Editing a minibinder against a Kineosporia SRPBCC domain-containing protein

Target sequence: MSGVRHHTFTVSRELDAPPETVFRVFAEDELRRIWFKLPGRGAQYSFDFRIGGEEHHESTFTQLDGPDEHVVNRGHWIDIVPQRRMVQHYGTAISGVRMWTALLTVELYELPEGNGTLLDWTEQVAFLNYRGDGGIDLQHLRGATGLRLNGLAKAVAAS

Starting binder, 63 residues: REEELEEAAREVAARAKREGMSEEEAYDALEDAVDDILGDDEDDDDFLYAAMGQFIYFLNEDQ

Structure prediction before any mutation:
């Protein structure tokens, strides 16, 4: 196992709220905590939503059929354009092993003829450690992102 | 509880393959199945991600 595996993916959601409302669920810590969750127990979150703000997220994940994994996510905001764009660089370690680093870009577009938003969640990922050819690792990350965005949609609806 | 979640993950993965579900449809189905098992407990998210790990395993276990 020697090469870094590079992938780019986008998960999109159409939300029944204007970009201002969607932006708030990122910007307000109380709302962010409703939907932004790492897997596992005893999760701890530190959010600092500003350009240059550092974030730290940590949890102990208990697999249904496997050993516990300690997940640490750490990143910082590179760019924030209210109601339009948010850019973060982050990395994730599992049980002390750096697994991937990514550039996250979230874009918000007004949907025509309504108060809806198209949210595009794009990650440009470098997998540093992975299983096999890295396909399973990508599938886990993309799947977790999709589930997290389902939670975001619920948080937006409840706002 | 863990056995029910593993069974649900297996069943949803089999259905997703059989019906040719999109990724979004498959994860929505998994979330629904997990919610049915756990109810409206606010702690479901931890188990949802654990079930996702098994779900991905079952999606890939054949060819």

The site on this SRPBCC protein comprised a helical stretch from Ile136 to Lys154, strand residues including Phe61, and loops around Pro39 and Leu64. The binder's second helix lay against the helical stretch, its third reached from there to the loops, and its first touched target Leu64.

All structures and outcomes here were computed, not measured. Each round edited the binder's running best, which was replaced only when a variant was predicted to bind better.

1. Met52Tyr changed a third-helix residue that lay against target His140, Gly143, Ala144 and Leu147. Predicted affinity declined. Tyrosine hydrogen-bonded to the backbone of target Gln139 but lost Ala144, suggesting that a rigid ring fitted this surface less well than an aliphatic chain.

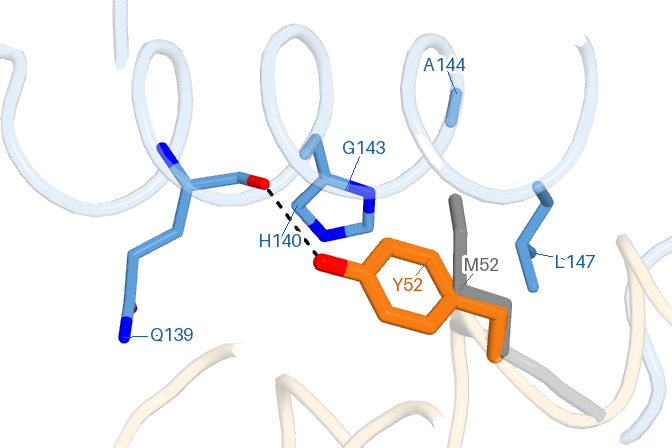
Met52Tyr, with the old side chain gray, the new one orange, and target Gln139, His140, Gly143, Ala144 and Leu147 blue. Here and below, any dashes link polar atoms that lie close in one sampled model; the text goes by what most predictions agree on, which may be fewer bonds.

2. Glu42Asn removed a charge from a binder loop that only grazed target Lys37. The variant was predicted to be on par with the running best. Asparagine found no lasting partner, and binder Tyr27 left target Leu147. The loop position probably contributed little.

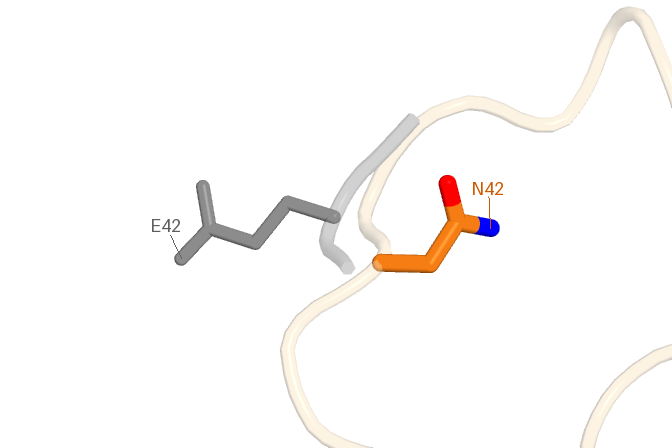
Glu42Asn, with the old binder overlaid on the new pose and no target residue near enough to draw.

3. Glu23Gln replaced a second-helix residue that formed a salt bridge with target Arg142. The edit was predicted to be neutral for binding. However, the binder adopted a different pose, with Gln23 beside target Leu64 and Asp65, so the tie did not show that the original pose could spare the bridge.

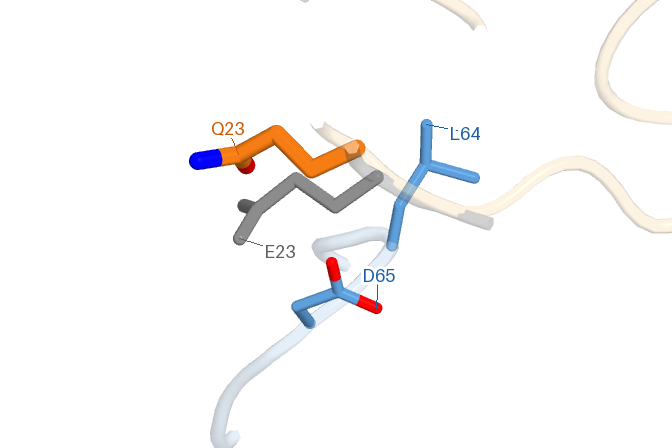
Glu23Gln near target Leu64 and Asp65, with the old binder overlaid on the new pose.

4. Asp28Gln+Glu31Leu altered second-helix residues that hydrogen-bonded to target Asn150, with Glu31 also pairing with target Lys154. The edits were expected to make the binder far looser. It could no longer be placed reliably. Losing the acidic groups was a plausible cause, though neither edit was tested alone.

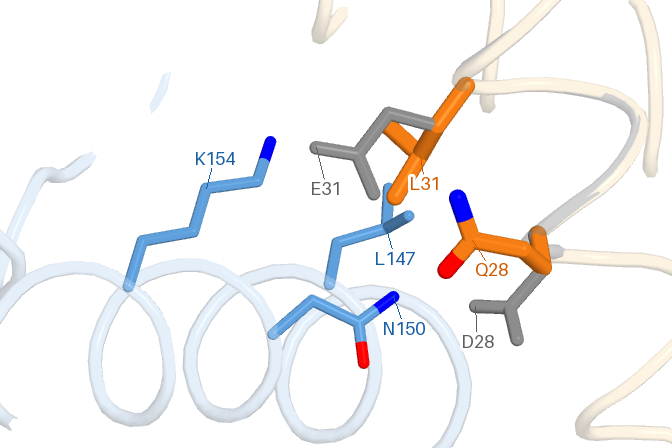
Asp28Gln+Glu31Leu overlaid on the earlier pose, near target Leu147, Asn150 and Lys154.

5. Met52Leu+Gln54Lys changed the third helix, where methionine touched target His140, Gly143, Ala144 and Leu147, and glutamine touched target Leu64. Predicted affinity improved, and both edits were carried forward. Leu52 kept all but Gly143, while Lys54 kept Leu64 and added a salt bridge to target Asp65. Binder Tyr27 also traded target Leu147 for a hydrogen bond to the Gln139 backbone. The charge pair or the less flexible leucine may have helped, but their effects could not be separated.

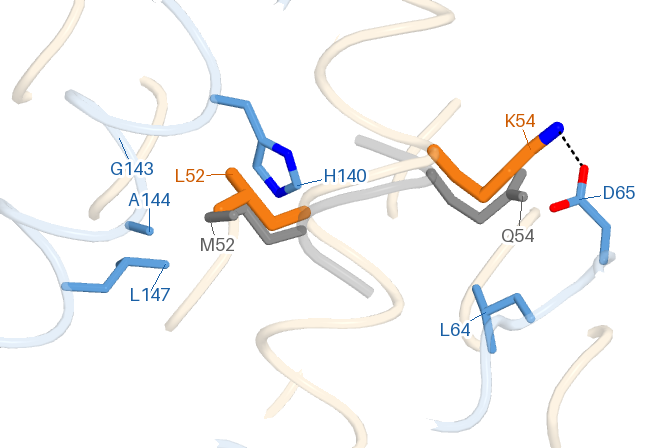
Met52Leu+Gln54Lys with target Leu64, Asp65, His140, Gly143, Ala144 and Leu147.

6. Asp46Lys+Lys54Tyr replaced a third-helix aspartate that touched target Pro39 and hydrogen-bonded to the Gly40 backbone, along with the lysine paired with target Asp65. Modelled binding was much weaker, and no dependable pose emerged. Tyrosine could not supply the lysine's charge, although the charge reversal at position 46 may also have mattered.

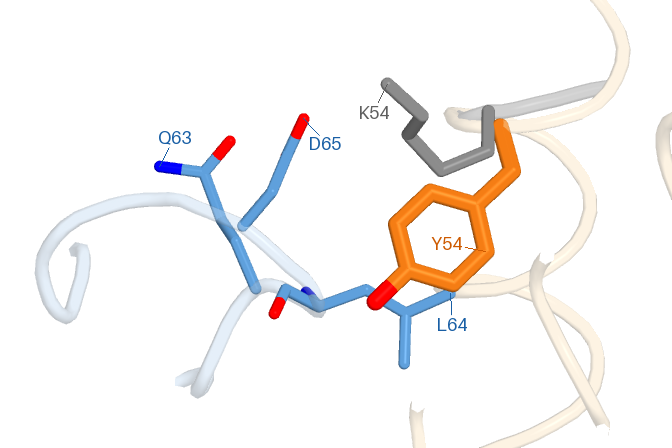
Lys54Tyr overlaid on the earlier pose, near target Gln63, Leu64 and Asp65.

7. Asp46Val changed only the aspartate beside target Pro39 and Gly40. The predicted effect on binding was neutral. Valine still touched Gly40 without the hydrogen bond, while binder Tyr49 and Ala50 lost target Phe61. That hydrogen bond therefore seemed dispensable.

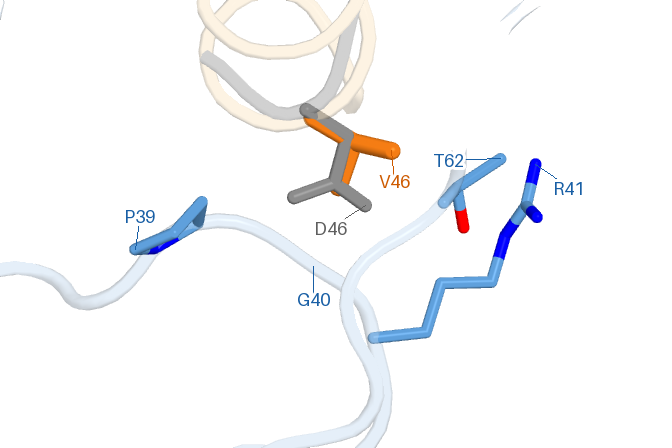
Asp46Val with target Pro39, Gly40, Arg41 and Thr62.

8. Ala50Phe+Lys54Asn enlarged a third-helix alanine nestled against target Phe61 and Leu64, and replaced the partner of target Asp65. The pair was predicted to loosen binding. The pose changed, putting Phe50 on target Arg142 and Gly143, and Asn54 on target Leu147. Added bulk, lost charge or both may have disfavored the earlier arrangement.

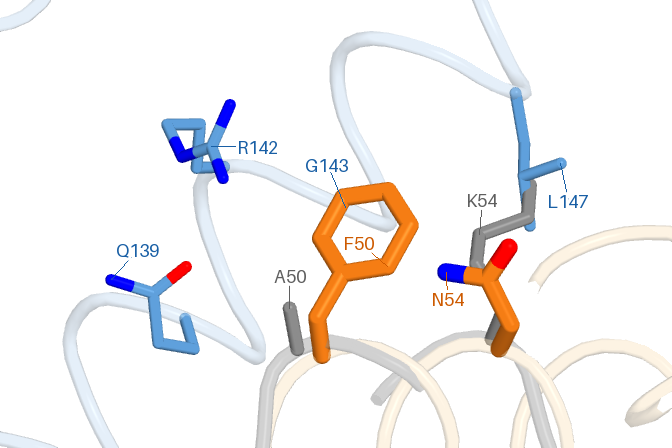
Ala50Phe+Lys54Asn near target Gln139, Arg142, Gly143 and Leu147, with the old binder overlaid on the new pose.

9. Glu2Phe+Lys54Tyr replaced a first-helix glutamate touching target Leu64 and the lysine spanning target Leu64 and Asp65. Computed affinity fell sharply. Phe2 met target Thr62, and Tyr54 kept Leu64 without the salt bridge. Binder Leu5 and Ala50 lost Leu64, suggesting that the edits together disturbed packing around this target loop.

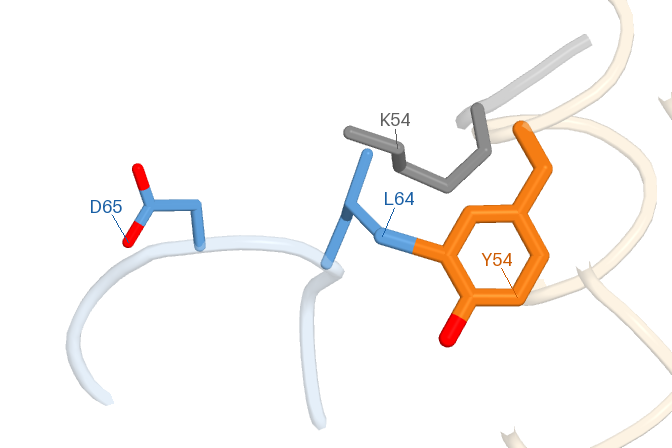
Lys54Tyr with target Leu64 and Asp65.

10. Gly53Phe added a ring where the third helix only brushed target His140. The variant was predicted to bind more loosely than the running best. Phenylalanine reached target Phe61 and His140, and binder Leu52 gained target Gly143. These added contacts did not explain the decline.

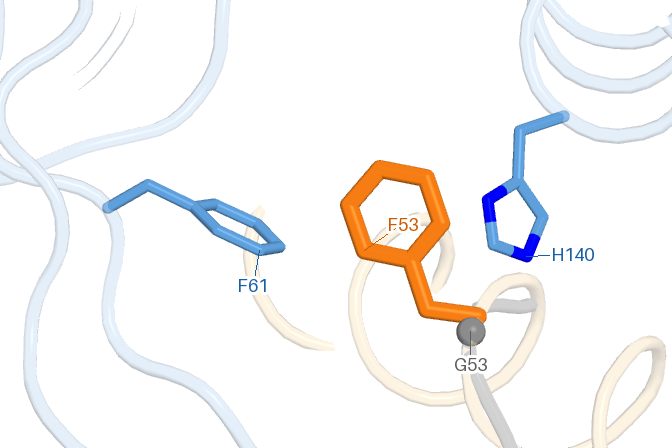
Gly53Phe with target Phe61 and His140.

11. Glu31Phe+Lys54Leu replaced the glutamate contacting target Leu147, Asn150 and Lys154, and the lysine contacting target Leu64 and Asp65. The combination was predicted to be highly detrimental to binding. The binder's placement became uncertain, perhaps because hydrophobic side chains could not sustain the salt bridges on either side of the site.

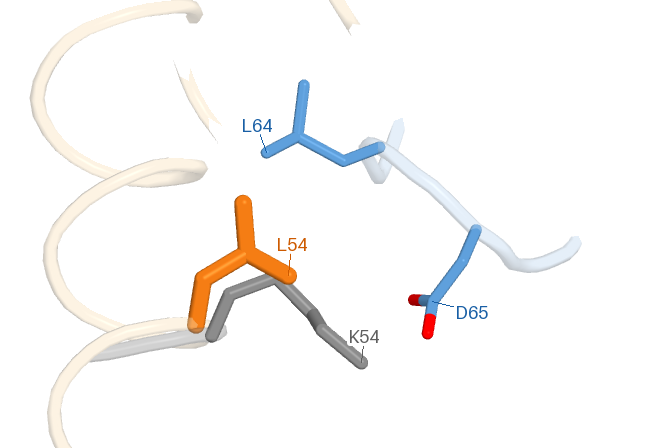
Lys54Leu overlaid on the earlier pose, near target Leu64 and Asp65.

12. Ala50Leu enlarged the alanine against target Phe61 and Leu64, this time as a lone edit. It was expected to give a looser binder. Leucine added target Gln63, but binder Leu5 lost target Leu64, and Lys54 no longer rested against target Asp65. The larger side chain probably crowded its neighbors off the loop.

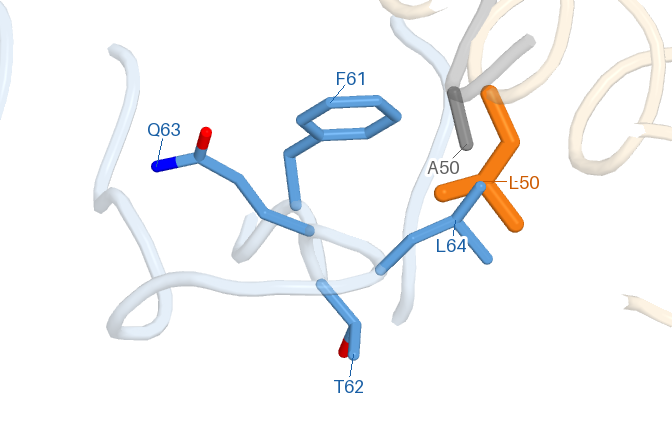
Ala50Leu with target Phe61, Thr62, Gln63 and Leu64.

13. Glu23Ile+Lys54Ala replaced the salt-bridge partners of target Arg142 and Asp65. Predicted affinity dropped steeply. There was no trustworthy pose to inspect, but losing charge pairing in separate regions at once was a plausible cause.

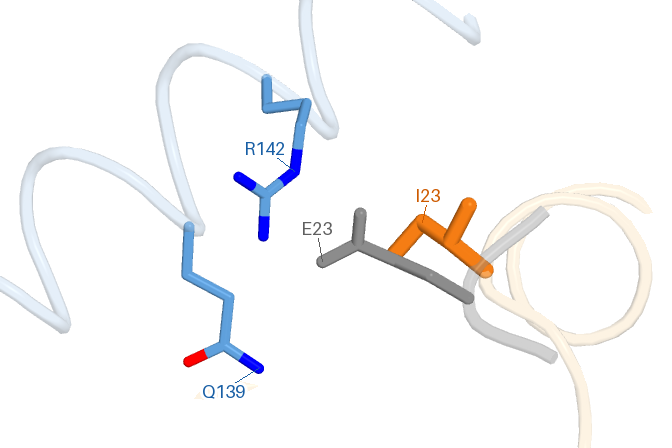
Glu23Ile overlaid on the earlier pose, near target Gln139 and Arg142.

14. Leu5Met+Glu23Val changed a first-helix leucine resting on target Leu64 and the glutamate paired with target Arg142. The modelled binder was far looser than the running best. Neither new residue held a stable contact. Binder Glu24 took over the bridge to Arg142, but Glu31 lost its bridge to target Lys154 and Tyr49 lost target Phe61, suggesting a disturbance that spread across the interface.

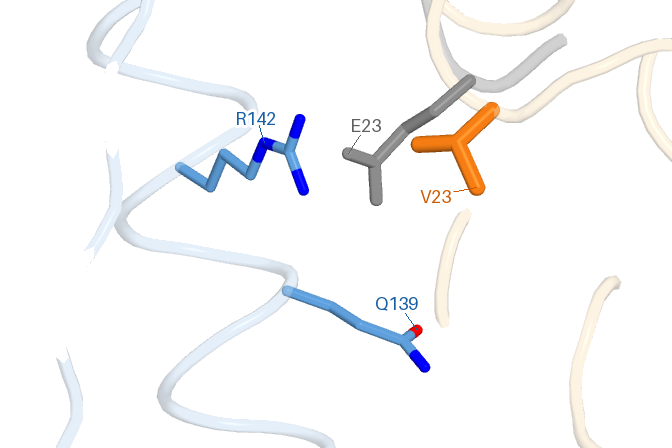
Glu23Val with target Gln139 and Arg142.

15. Tyr27Leu replaced a second-helix tyrosine that lay on target Gly143 and hydrogen-bonded to the Gln139 backbone. The edit was predicted to benefit binding and was carried forward. Leucine covered target Gly143, Gly146 and Leu147, while binder Glu24 reached target Arg13. Glycines leave a helix surface open to close approach, and compact nonpolar packing there probably outweighed the lost hydrogen bond.

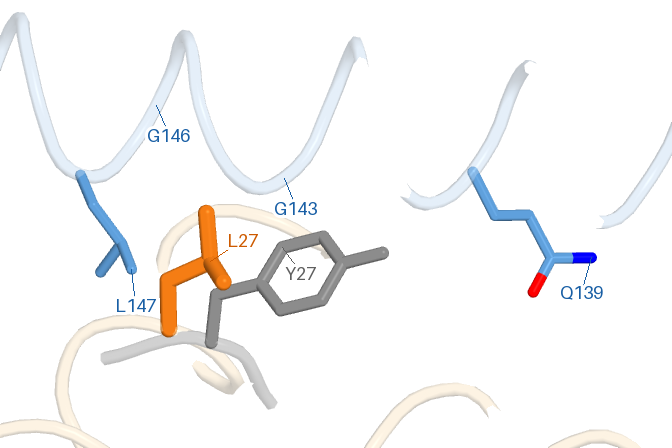
Tyr27Leu with target Gln139, Gly143, Gly146 and Leu147.

16. Leu48Gln put an amide in place of a third-helix leucine that leaned on target Leu147. It was predicted to weaken binding. Glutamine hardly reached Leu147, consistent with a polar group being a poor partner for this hydrophobic patch.

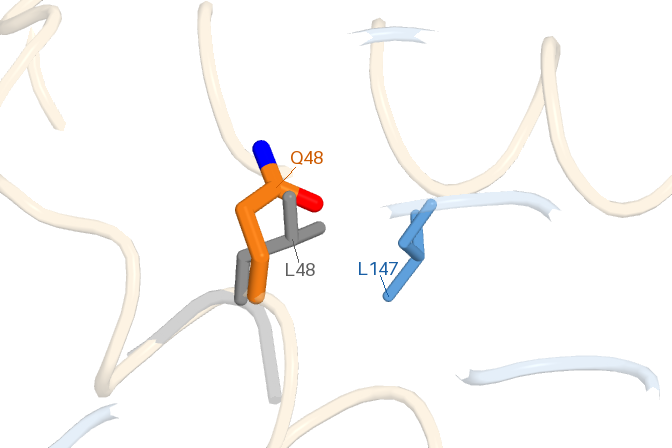
Leu48Gln with target Leu147.

17. Tyr49Val shortened a third-helix residue spanning target Pro39, Phe61, Ala144 and Leu147. Computed affinity declined. Valine retained only Pro39 and Phe61, apparently lacking the reach to touch the target helix as well.

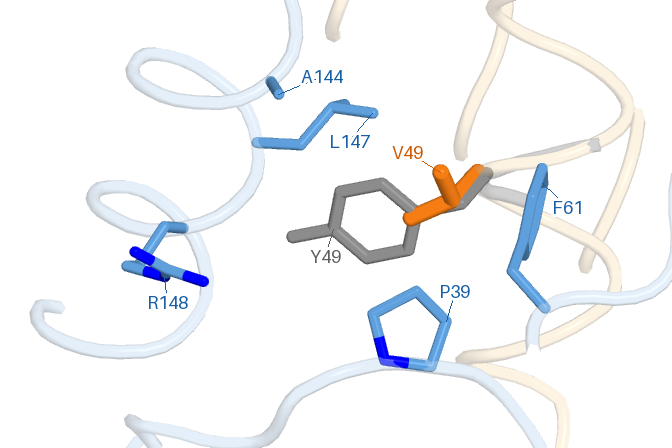
Tyr49Val with target Pro39, Phe61, Ala144, Leu147 and Arg148.

18. Glu2Asn+Glu24Gln neutralized glutamates touching target Leu64 and Arg13, respectively. The variant was predicted to bind more tightly and became the running best. Asn2 added a hydrogen bond to the Leu64 backbone, and Gln24, in the second helix, formed one with Arg13. Amides can both donate and accept hydrogen bonds, and either new bond may have contributed.

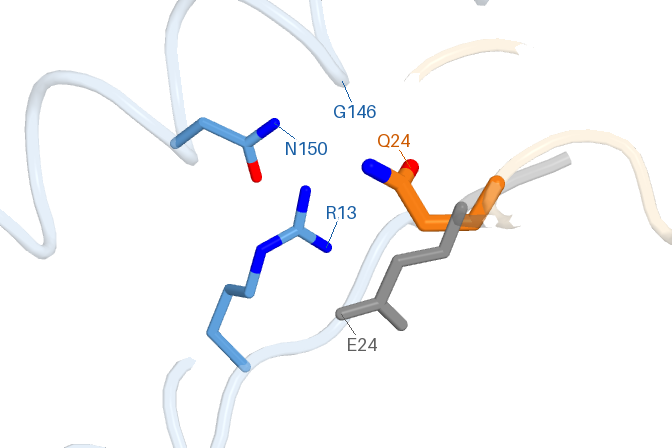
Glu24Gln with target Arg13, Gly146 and Asn150.

19. Glu31Tyr+Ala50Phe replaced the glutamate bonded to target Asn150 and Lys154, and the alanine against target Phe61 and Leu64. The pair was predicted to harm binding. Tyr31 turned instead to target Gly146, Leu147 and the Gly143 backbone, while Phe50 touched only Leu64. Binder Asn2 lost its hydrogen bond to that leucine, and Leu5 lost contact with it. Lost charge pairing and crowding at the loop were both plausible causes.

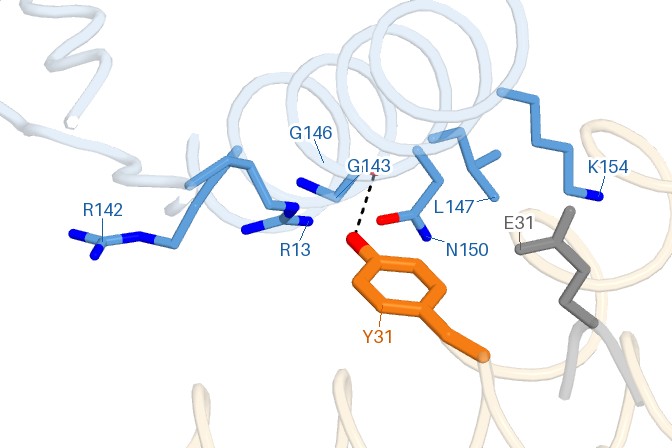
Glu31Tyr with target residues including Gly143, Gly146, Leu147, Asn150 and Lys154.

The overall best design came from round 18 and carried Glu2Asn+Glu24Gln+Tyr27Leu+Met52Leu+Gln54Lys. It was predicted to bind far better than the start, with a confidently modelled interface.

Final sequence: RNEELEEAAREVAARAKREGMSEQEALDALEDAVDDILGDDEDDDDFLYAALGKFIYFLNEDQ

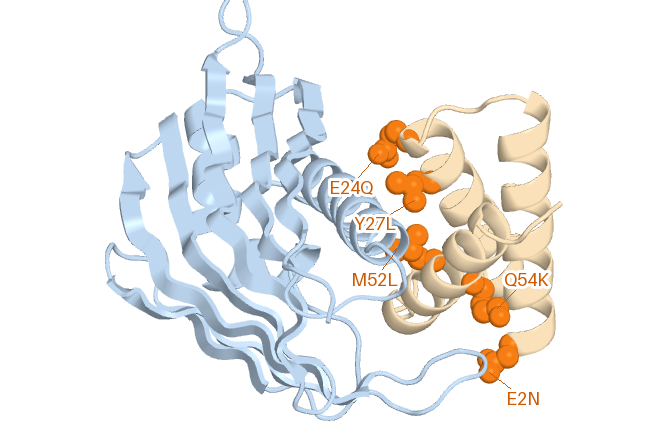
The final complex, with the target pale blue, the binder pale orange and side chains that differ from the start as orange spheres.

Against this target, the predictions favored a nonpolar center: leucines at binder positions 27, 48 and 52 around target Leu147, and a long aromatic Tyr49 reaching across to target Pro39 and Phe61. Binder positions 50 and 53 fared best when small.

Around that center, they favored complementary charges, with binder Glu23, Glu31 and Lys54 facing target Arg142, Lys154 and Asp65, respectively. The best design also placed Asp28 by target Asn150, Gln24 by target Arg13, and Asn2 and Leu5 by target Leu64. Support for these outer positions came mostly from paired edits, so their individual worth remained uncertain.

The changes to avoid were added bulk at binder positions 50, 52 and 53, a polar residue at 48, a short one at 49, and hydrophobic replacements for the salt-bridging residues.